Interviewer: The target is a thermonuclease family protein from Desulfovibrionaceae.

Target sequence: MDAVVMRIVDGDTIIVDIPDLPPVIGKNIGIRISGCDTPELHDKRPEMRTLAIQAKHFVTTLLQGRKIRLKNIKRGKYFRLIADVEVGESSLSTLLIDKGFARPYSGGKRNW

Starting binder: SLFEFILKSFIEALDDPENIVVDDDFDDILEDALSFLERLKEASESGENSEKYYKMYKKAKKFLKNALKLKKSQ

Backbone model:
Amino acid sequence: MDAVVMRIVDGDTIIVDIPDLPPVIGKNIGIRISGCDTPELHDKRPEMRTLAIQAKHFVTTLLQGRKIRLKNIKRGKYFRLIADVEVGESSLSTLLIDKGFARPYSGGKRNW
Amino acid sequence: SLFEFILKSFIEALDDPENIVVDDDFDDILEDALSFLERLKEASESGENSEKYYKMYKKAKKFLKNALKLKKSQ
Repeated sequence: MDAVVMRIVDGDTIIVDIPDLPPVIGKNIGIRISGCDTPELHDKRPEMRTLAIQAKHFVTTLLQGRKIRLKNIKRGKYFRLIADVEVGESSLSTLLIDKGFARPYSGGKRNW
Repeated sequence: SLFEFILKSFIEALDDPENIVVDDDFDDILEDALSFLERLKEASESGENSEKYYKMYKKAKKFLKNALKLKKSQ
């Protein structure tokens, strides 16, 4: 499903518009990027906050104002969805993991 | 349909306010709920299913009221 990136929340969470859906559920929708986990921007540890900022900057530079493709859309936390995110022919979660900004994640306890 | 799946997911989140935890995610939950509330309000003002969306809008208002009350009690 095609989406337009509106805002980057952090390294593993973005806000998108999904034009093919009615605005009630297709506008300003939070997407959790499936398959990876980035450090939190509010982590108590300074080194983890730095890594979280770097991850967010990478995703912002890559995605801001661009079209992406969402696959395997699942229910997320509260009013967010979980999806695989593709940019061109690349998987965003794989790019984040390869750059060292994210660790593989499929649910459960988060370890940074 | 994908629309019905997503709408159901968001409505079910409104029905479980006792799972709200005032933690690092709380401000994000509030922001997302406010965004959904605004979209429900707009959908309720005209068009097909406006009454259905108005009922959902009222639920979202209650969810936000409860969430803010929990934050103040922290």

Designer: All structures and binding effects here are computed predictions, not laboratory measurements.

Interviewer: What happens with Asp25→Glu, where the binder's second helix forms a salt bridge with target Lys77?

Designer: Predicted binding is essentially unchanged, so the starting binder remains the working design. Glutamate keeps the bridge, suggesting that either length of acid can reach the lysine.

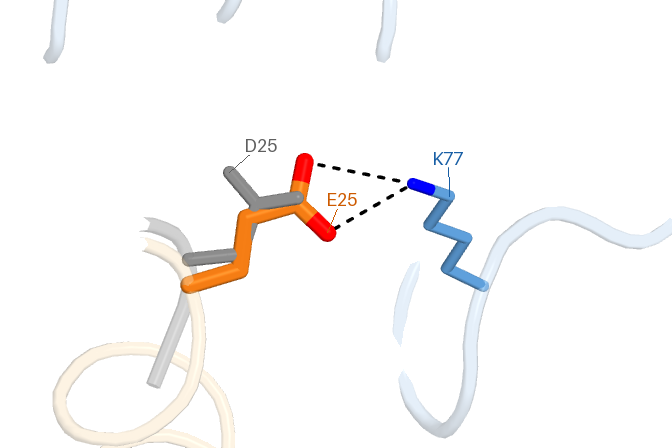
Asp25→Glu beside target Lys77, with the old side chain gray, the new one orange and target residues blue. Here and below, any dashes link polar atoms that lie close in one sampled model; the text counts only contacts that most of the models share.

Interviewer: Binder Arg39, in the same helix, touches target Val24 and Lys27 and hydrogen-bonds to their backbone and that of Pro23. What about Arg39→Phe?

Designer: The mutant is predicted to bind far more weakly. Phenylalanine retains only the Val24 contact. Its ring cannot donate those hydrogen bonds, which probably anchor this part of the helix.

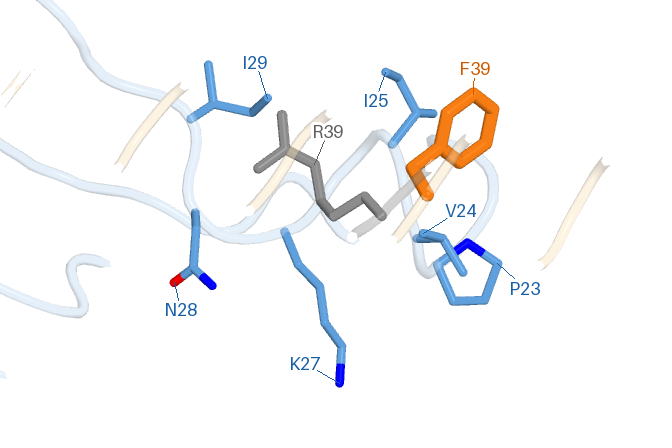
Arg39→Phe with target Pro23, Val24 and Lys27.

Interviewer: Glu12→Asp shortens a first-helix acid that pairs with target Arg75.

Designer: Predicted binding stays about level, and Glu12 is kept. Aspartate hardly reaches Arg75, so that salt bridge seems to contribute little.

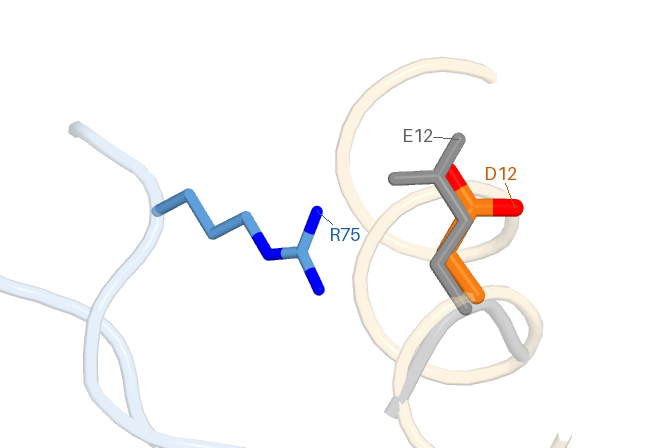
Glu12→Asp near target Arg75.

Interviewer: And Phe10→Leu? This first-helix ring lies against target Ile25, Ile29, Phe79 and Leu81.

Designer: Predicted binding is much weaker. Leucine still meets Ile25 and Phe79 but misses Ile29 and Leu81. It is probably too small to fill this hydrophobic patch.

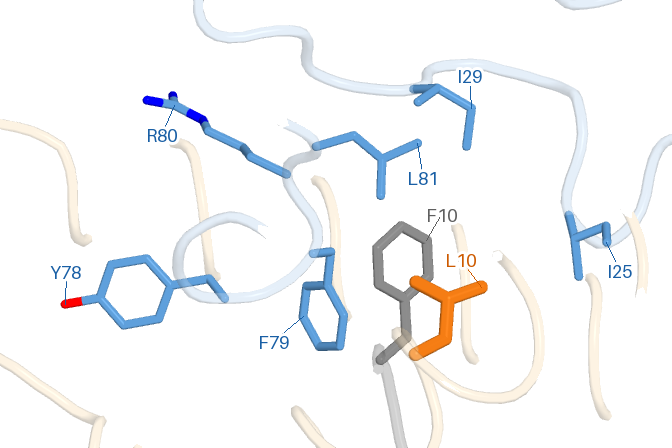
Phe10→Leu among target Ile25, Ile29, Phe79 and Leu81.

Interviewer: Asp16→Asn alters a binder loop residue with no lasting target contact.

Designer: This mutant is predicted to bind more tightly and becomes the working design. Asparagine makes no lasting contact either, but binder Ser9 gains a hydrogen bond to target Arg75, and binder Glu12 now rests against that arginine. Removing the charge may settle the loop and neighboring helix, though the contacts give no direct explanation.

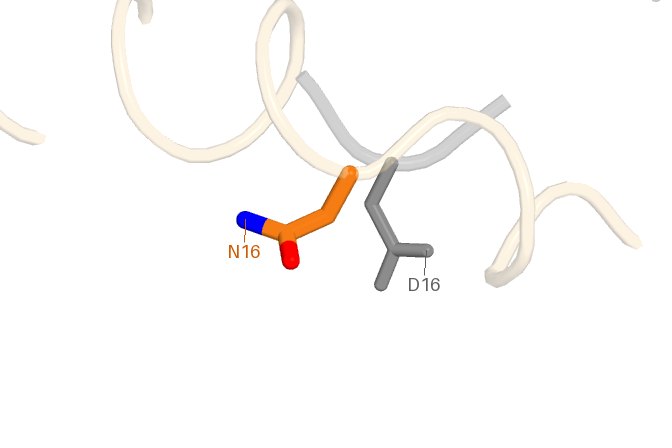
Asp16→Asn, with no target residue close enough to draw.

Interviewer: What does Ser9→Gln do, given that serine's contact and hydrogen bond with target Arg75?

Designer: It makes little difference to predicted binding, so serine stays. Glutamine touches Arg75 and hydrogen-bonds to the backbone of target Gly76, Tyr78 and Arg80, while binder Glu12 loses hold of Arg75. The gains and losses may cancel.

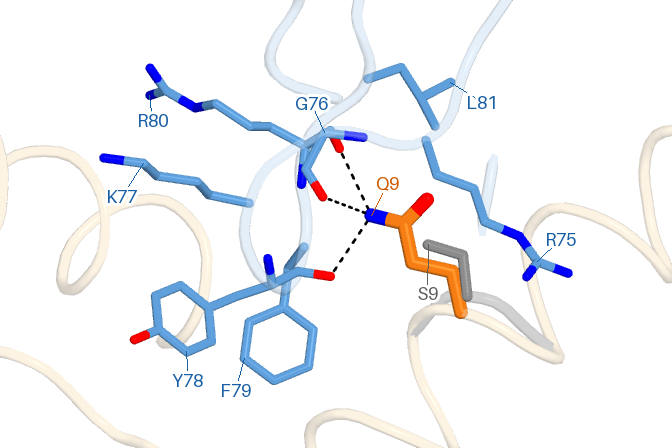
Ser9→Gln beside the target stretch from Arg75 to Leu81.

Interviewer: Arg39→Trp replaces the arginine bonded to the backbone of target Pro23, Val24 and Lys27. How does it fare?

Designer: Predicted binding is far weaker. Tryptophan touches only Val24, and binder Ala43 and Tyr53 lose their contacts with that valine. Neither aromatic replacement reproduces the backbone hydrogen bonds, which points to a need for arginine's long reach and polar tip.

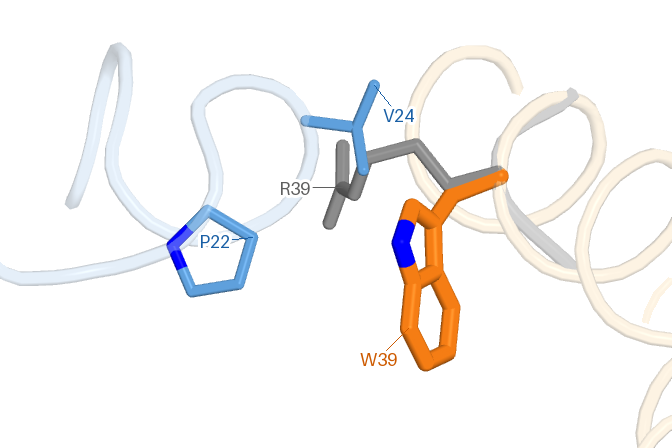
Arg39→Trp near target Pro22 and Val24, with the old binder laid onto the new pose.

Interviewer: Binder Ala33, in the second helix, sits against target Phe79. What follows from Ala33→Glu?

Designer: Much weaker predicted binding. Glutamate touches target Tyr78 and Phe79 and even hydrogen-bonds to the Phe79 backbone. The likely cost is forcing a larger, charged group into a snug hydrophobic spot.

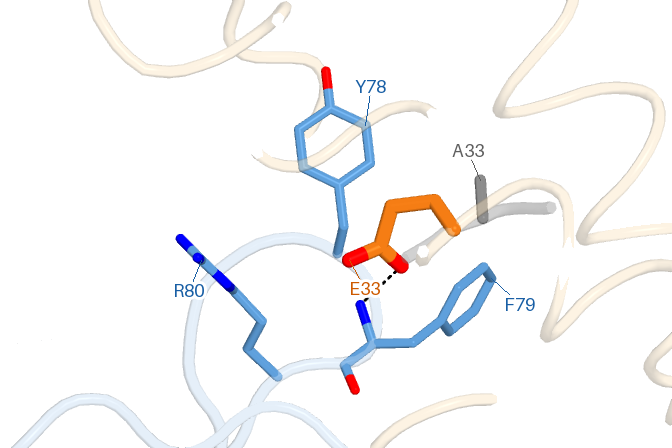
Ala33→Glu with target Tyr78, Phe79 and Arg80.

Interviewer: Ile29→Val trims a second-helix binder residue that touches target Lys77 and Tyr78.

Designer: The prediction barely moves, and isoleucine is retained. Valine keeps the Tyr78 contact and gives up Lys77, which appears dispensable at this position.

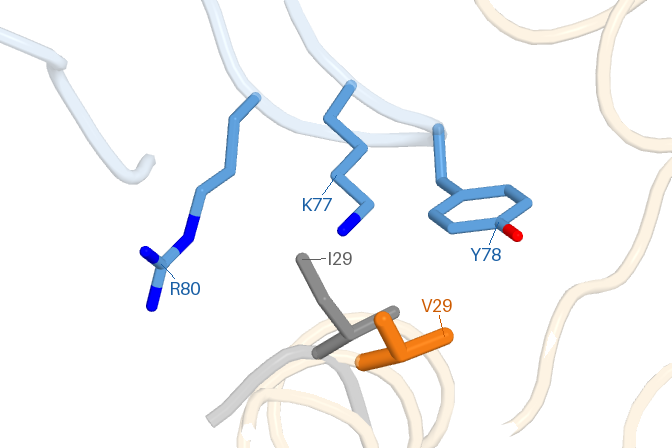
Binder Ile29→Val beside target Lys77, Tyr78 and Arg80.

Interviewer: In the binder's third helix, Phe63 meets target Tyr78 and Phe79. What about Phe63→Met?

Designer: It is predicted to bind far more weakly. Methionine touches the same residues, so the contacts alone don't explain the loss. A rigid, flat ring may fit those aromatics better than a flexible chain.

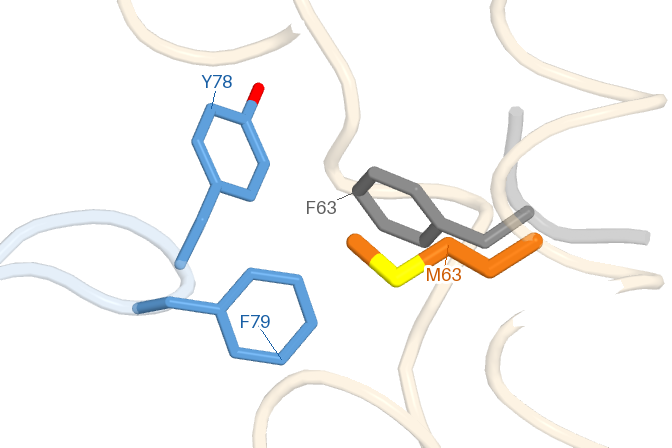
Phe63→Met against target Tyr78 and Phe79.

Interviewer: Ile6→Lys changes a first-helix residue nestled against target Ile25 and Leu81.

Designer: Predicted binding weakens sharply. Lysine keeps those contacts, reaches target Ile29 and hydrogen-bonds to the backbone of target Phe79, while binder Phe10 loses touch with Ile29. Burying a charge among these greasy side chains probably costs more than the bond repays.

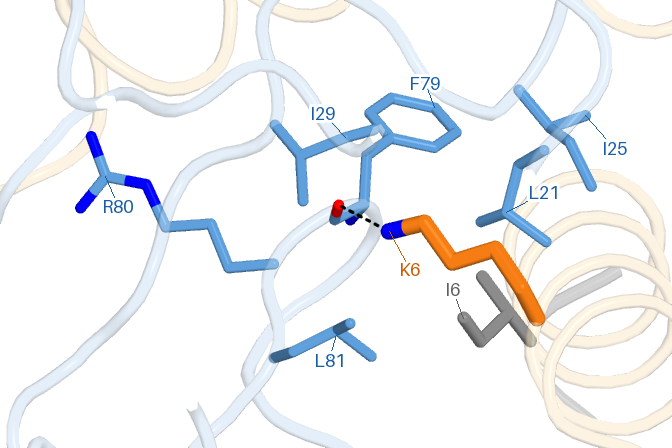
Ile6→Lys among target Ile25, Ile29, Phe79 and Leu81.

Interviewer: And Phe63→Ser, replacing the ring beside target Tyr78 and Phe79?

Designer: Predicted binding is weaker. Serine makes no stable target contact, and target Tyr78 picks up binder Ile20 and Asp23 instead. That rearrangement may be why the loss is smaller than with methionine, but both swaps suggest the ring matters.

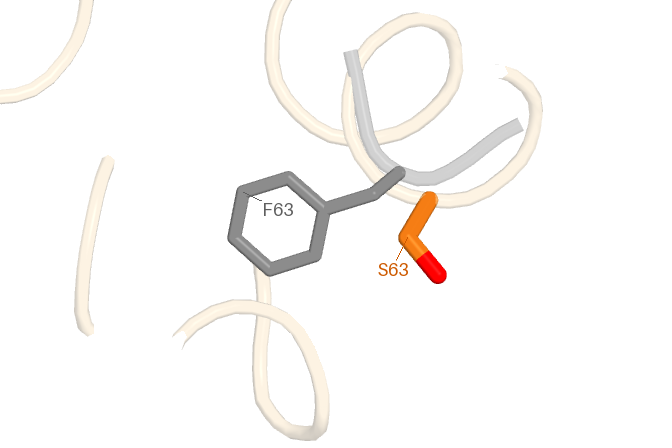
Phe63→Ser, with the old binder laid onto the new pose and no target residue close enough to draw.

Interviewer: Glu12→Met removes the acid that leans on target Arg75 and forms a salt bridge with it.

Designer: The mutant is predicted to bind about as well, and glutamate stays. Methionine lies along Arg75 without any charge pairing. As with aspartate, the bridge looks optional.

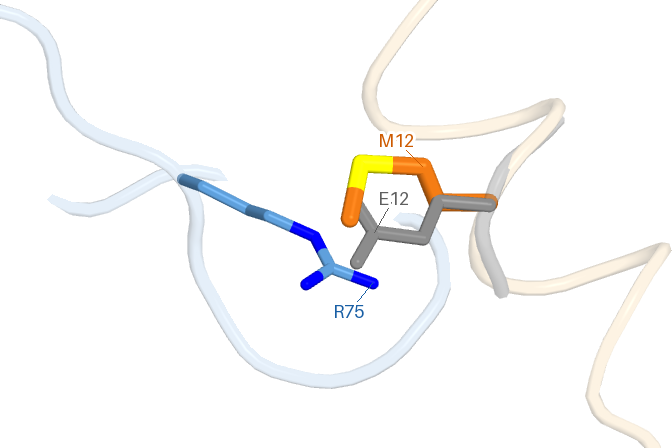
Glu12→Met beside target Arg75.

Interviewer: Binder Leu40, in the second helix, touches target Val24. Does Leu40→Ile matter?

Designer: Yes, it is predicted to bind more weakly. Isoleucine still touches Val24, so the contacts offer no clear cause. Branching next to the backbone may suit the helix or the local fit less well.

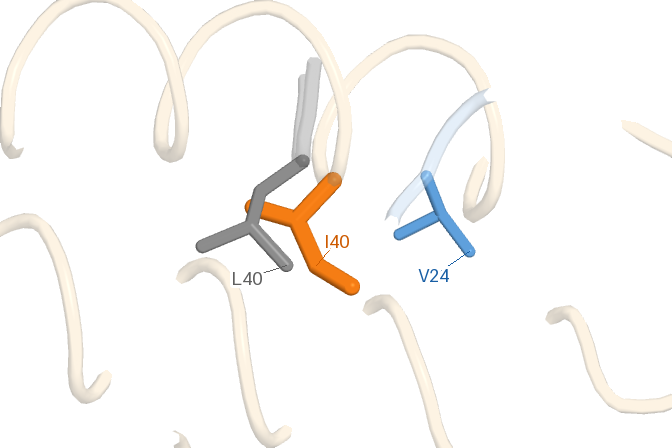
Leu40→Ile against target Val24.

Interviewer: Ala13→Leu enlarges a first-helix residue facing target Tyr78 and Phe79.

Designer: Predicted binding is about the same, so the swap is not carried forward. Leucine touches both rings, as alanine does. There seems to be room for nonpolar bulk, but no reward for it.

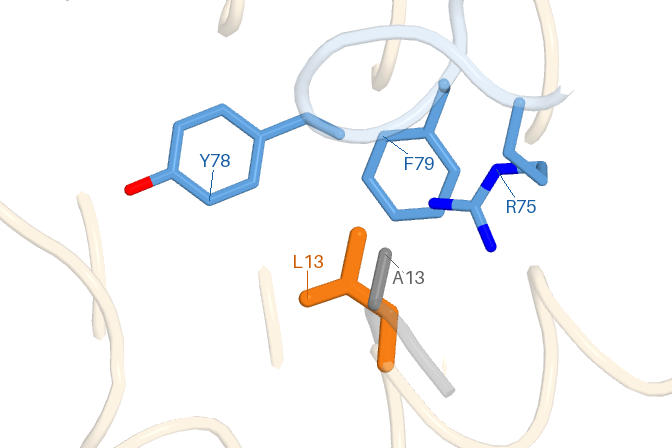
Ala13→Leu with target Arg75, Tyr78 and Phe79.

Interviewer: What about Glu31→Asp, where the binder's second helix forms a salt bridge with target Arg7?

Designer: There is no real change in predicted binding, and Glu31 remains. The shorter acid has no lasting target contact, so this bridge, too, appears expendable.

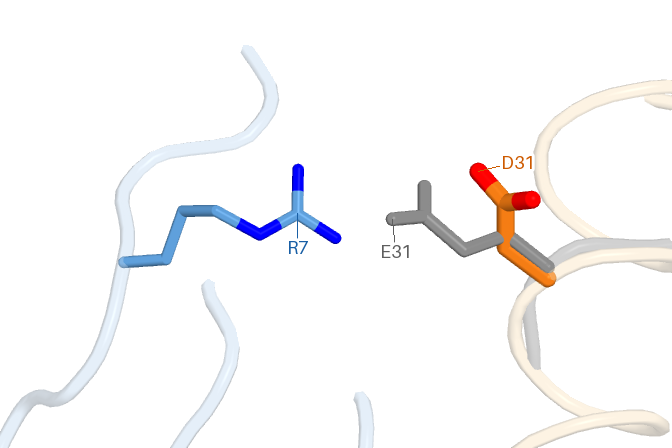
Glu31→Asp near target Arg7.

Interviewer: Its neighbor, binder Asp32, touches target Arg80 and pairs with its charge. What does Asp32→Glu do?

Designer: Predicted binding is stronger, and this becomes the working design. Glutamate preserves the Arg80 contact and salt bridge while also reaching target Ile15, and binder Asp28 now touches target Val9. The extra methylene probably extends the packing without sacrificing the ion pair.

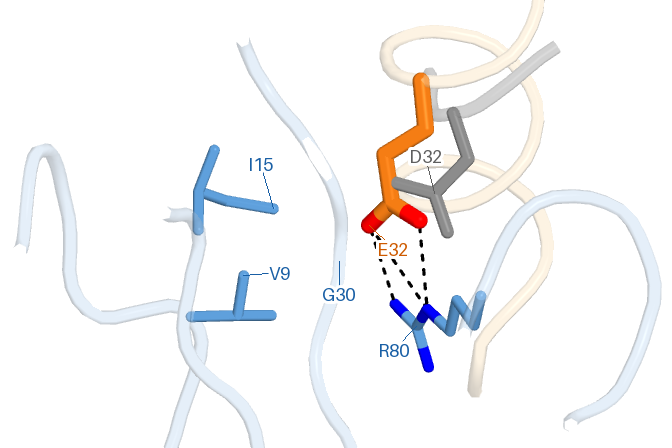
Asp32→Glu with target Val9, Ile15, Gly30 and Arg80.

Interviewer: Which design is best overall?

Designer: The one carrying Asp16→Asn + Asp32→Glu. It is predicted to bind far more tightly than the starting binder, and its interface is modelled with confidence.

Final binder: SLFEFILKSFIEALDNPENIVVDDDFDDILEEALSFLERLKEASESGENSEKYYKMYKKAKKFLKNALKLKKSQ

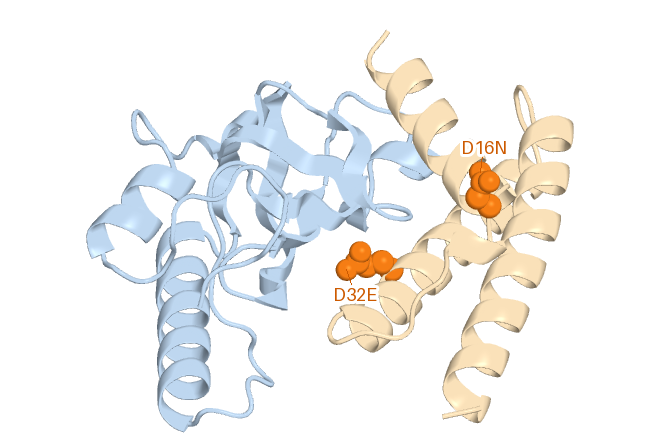
The whole final complex, with the target pale blue, the binder pale orange and the side chains that differ from the start as orange spheres.

Interviewer: What does this target want from a binder?

Designer: The predictions favor a closely fitted hydrophobic center. On the binder, that means isoleucine at 6 and phenylalanine at 10 against the target patch around Ile25, a small alanine at 33 against target Phe79, and phenylalanine at 63 against target Tyr78 and Phe79. Near target Val24, they favor leucine at 40 and arginine at 39 to hydrogen-bond with the backbone. They also prefer glutamate at 32, reaching target Ile15 and Arg80, and neutral asparagine in the loop at 16.

Binder positions 9, 12, 13, 25, 29 and 31 tolerate the swaps tried, and the salt bridges to target Arg7 and Arg75 each seem dispensable. The changes to avoid, by these predictions, are giving up the rings at 10 or 63, putting an aromatic at 39 or isoleucine at 40, and burying a charge at 6 or 33, even when it brings a new hydrogen bond.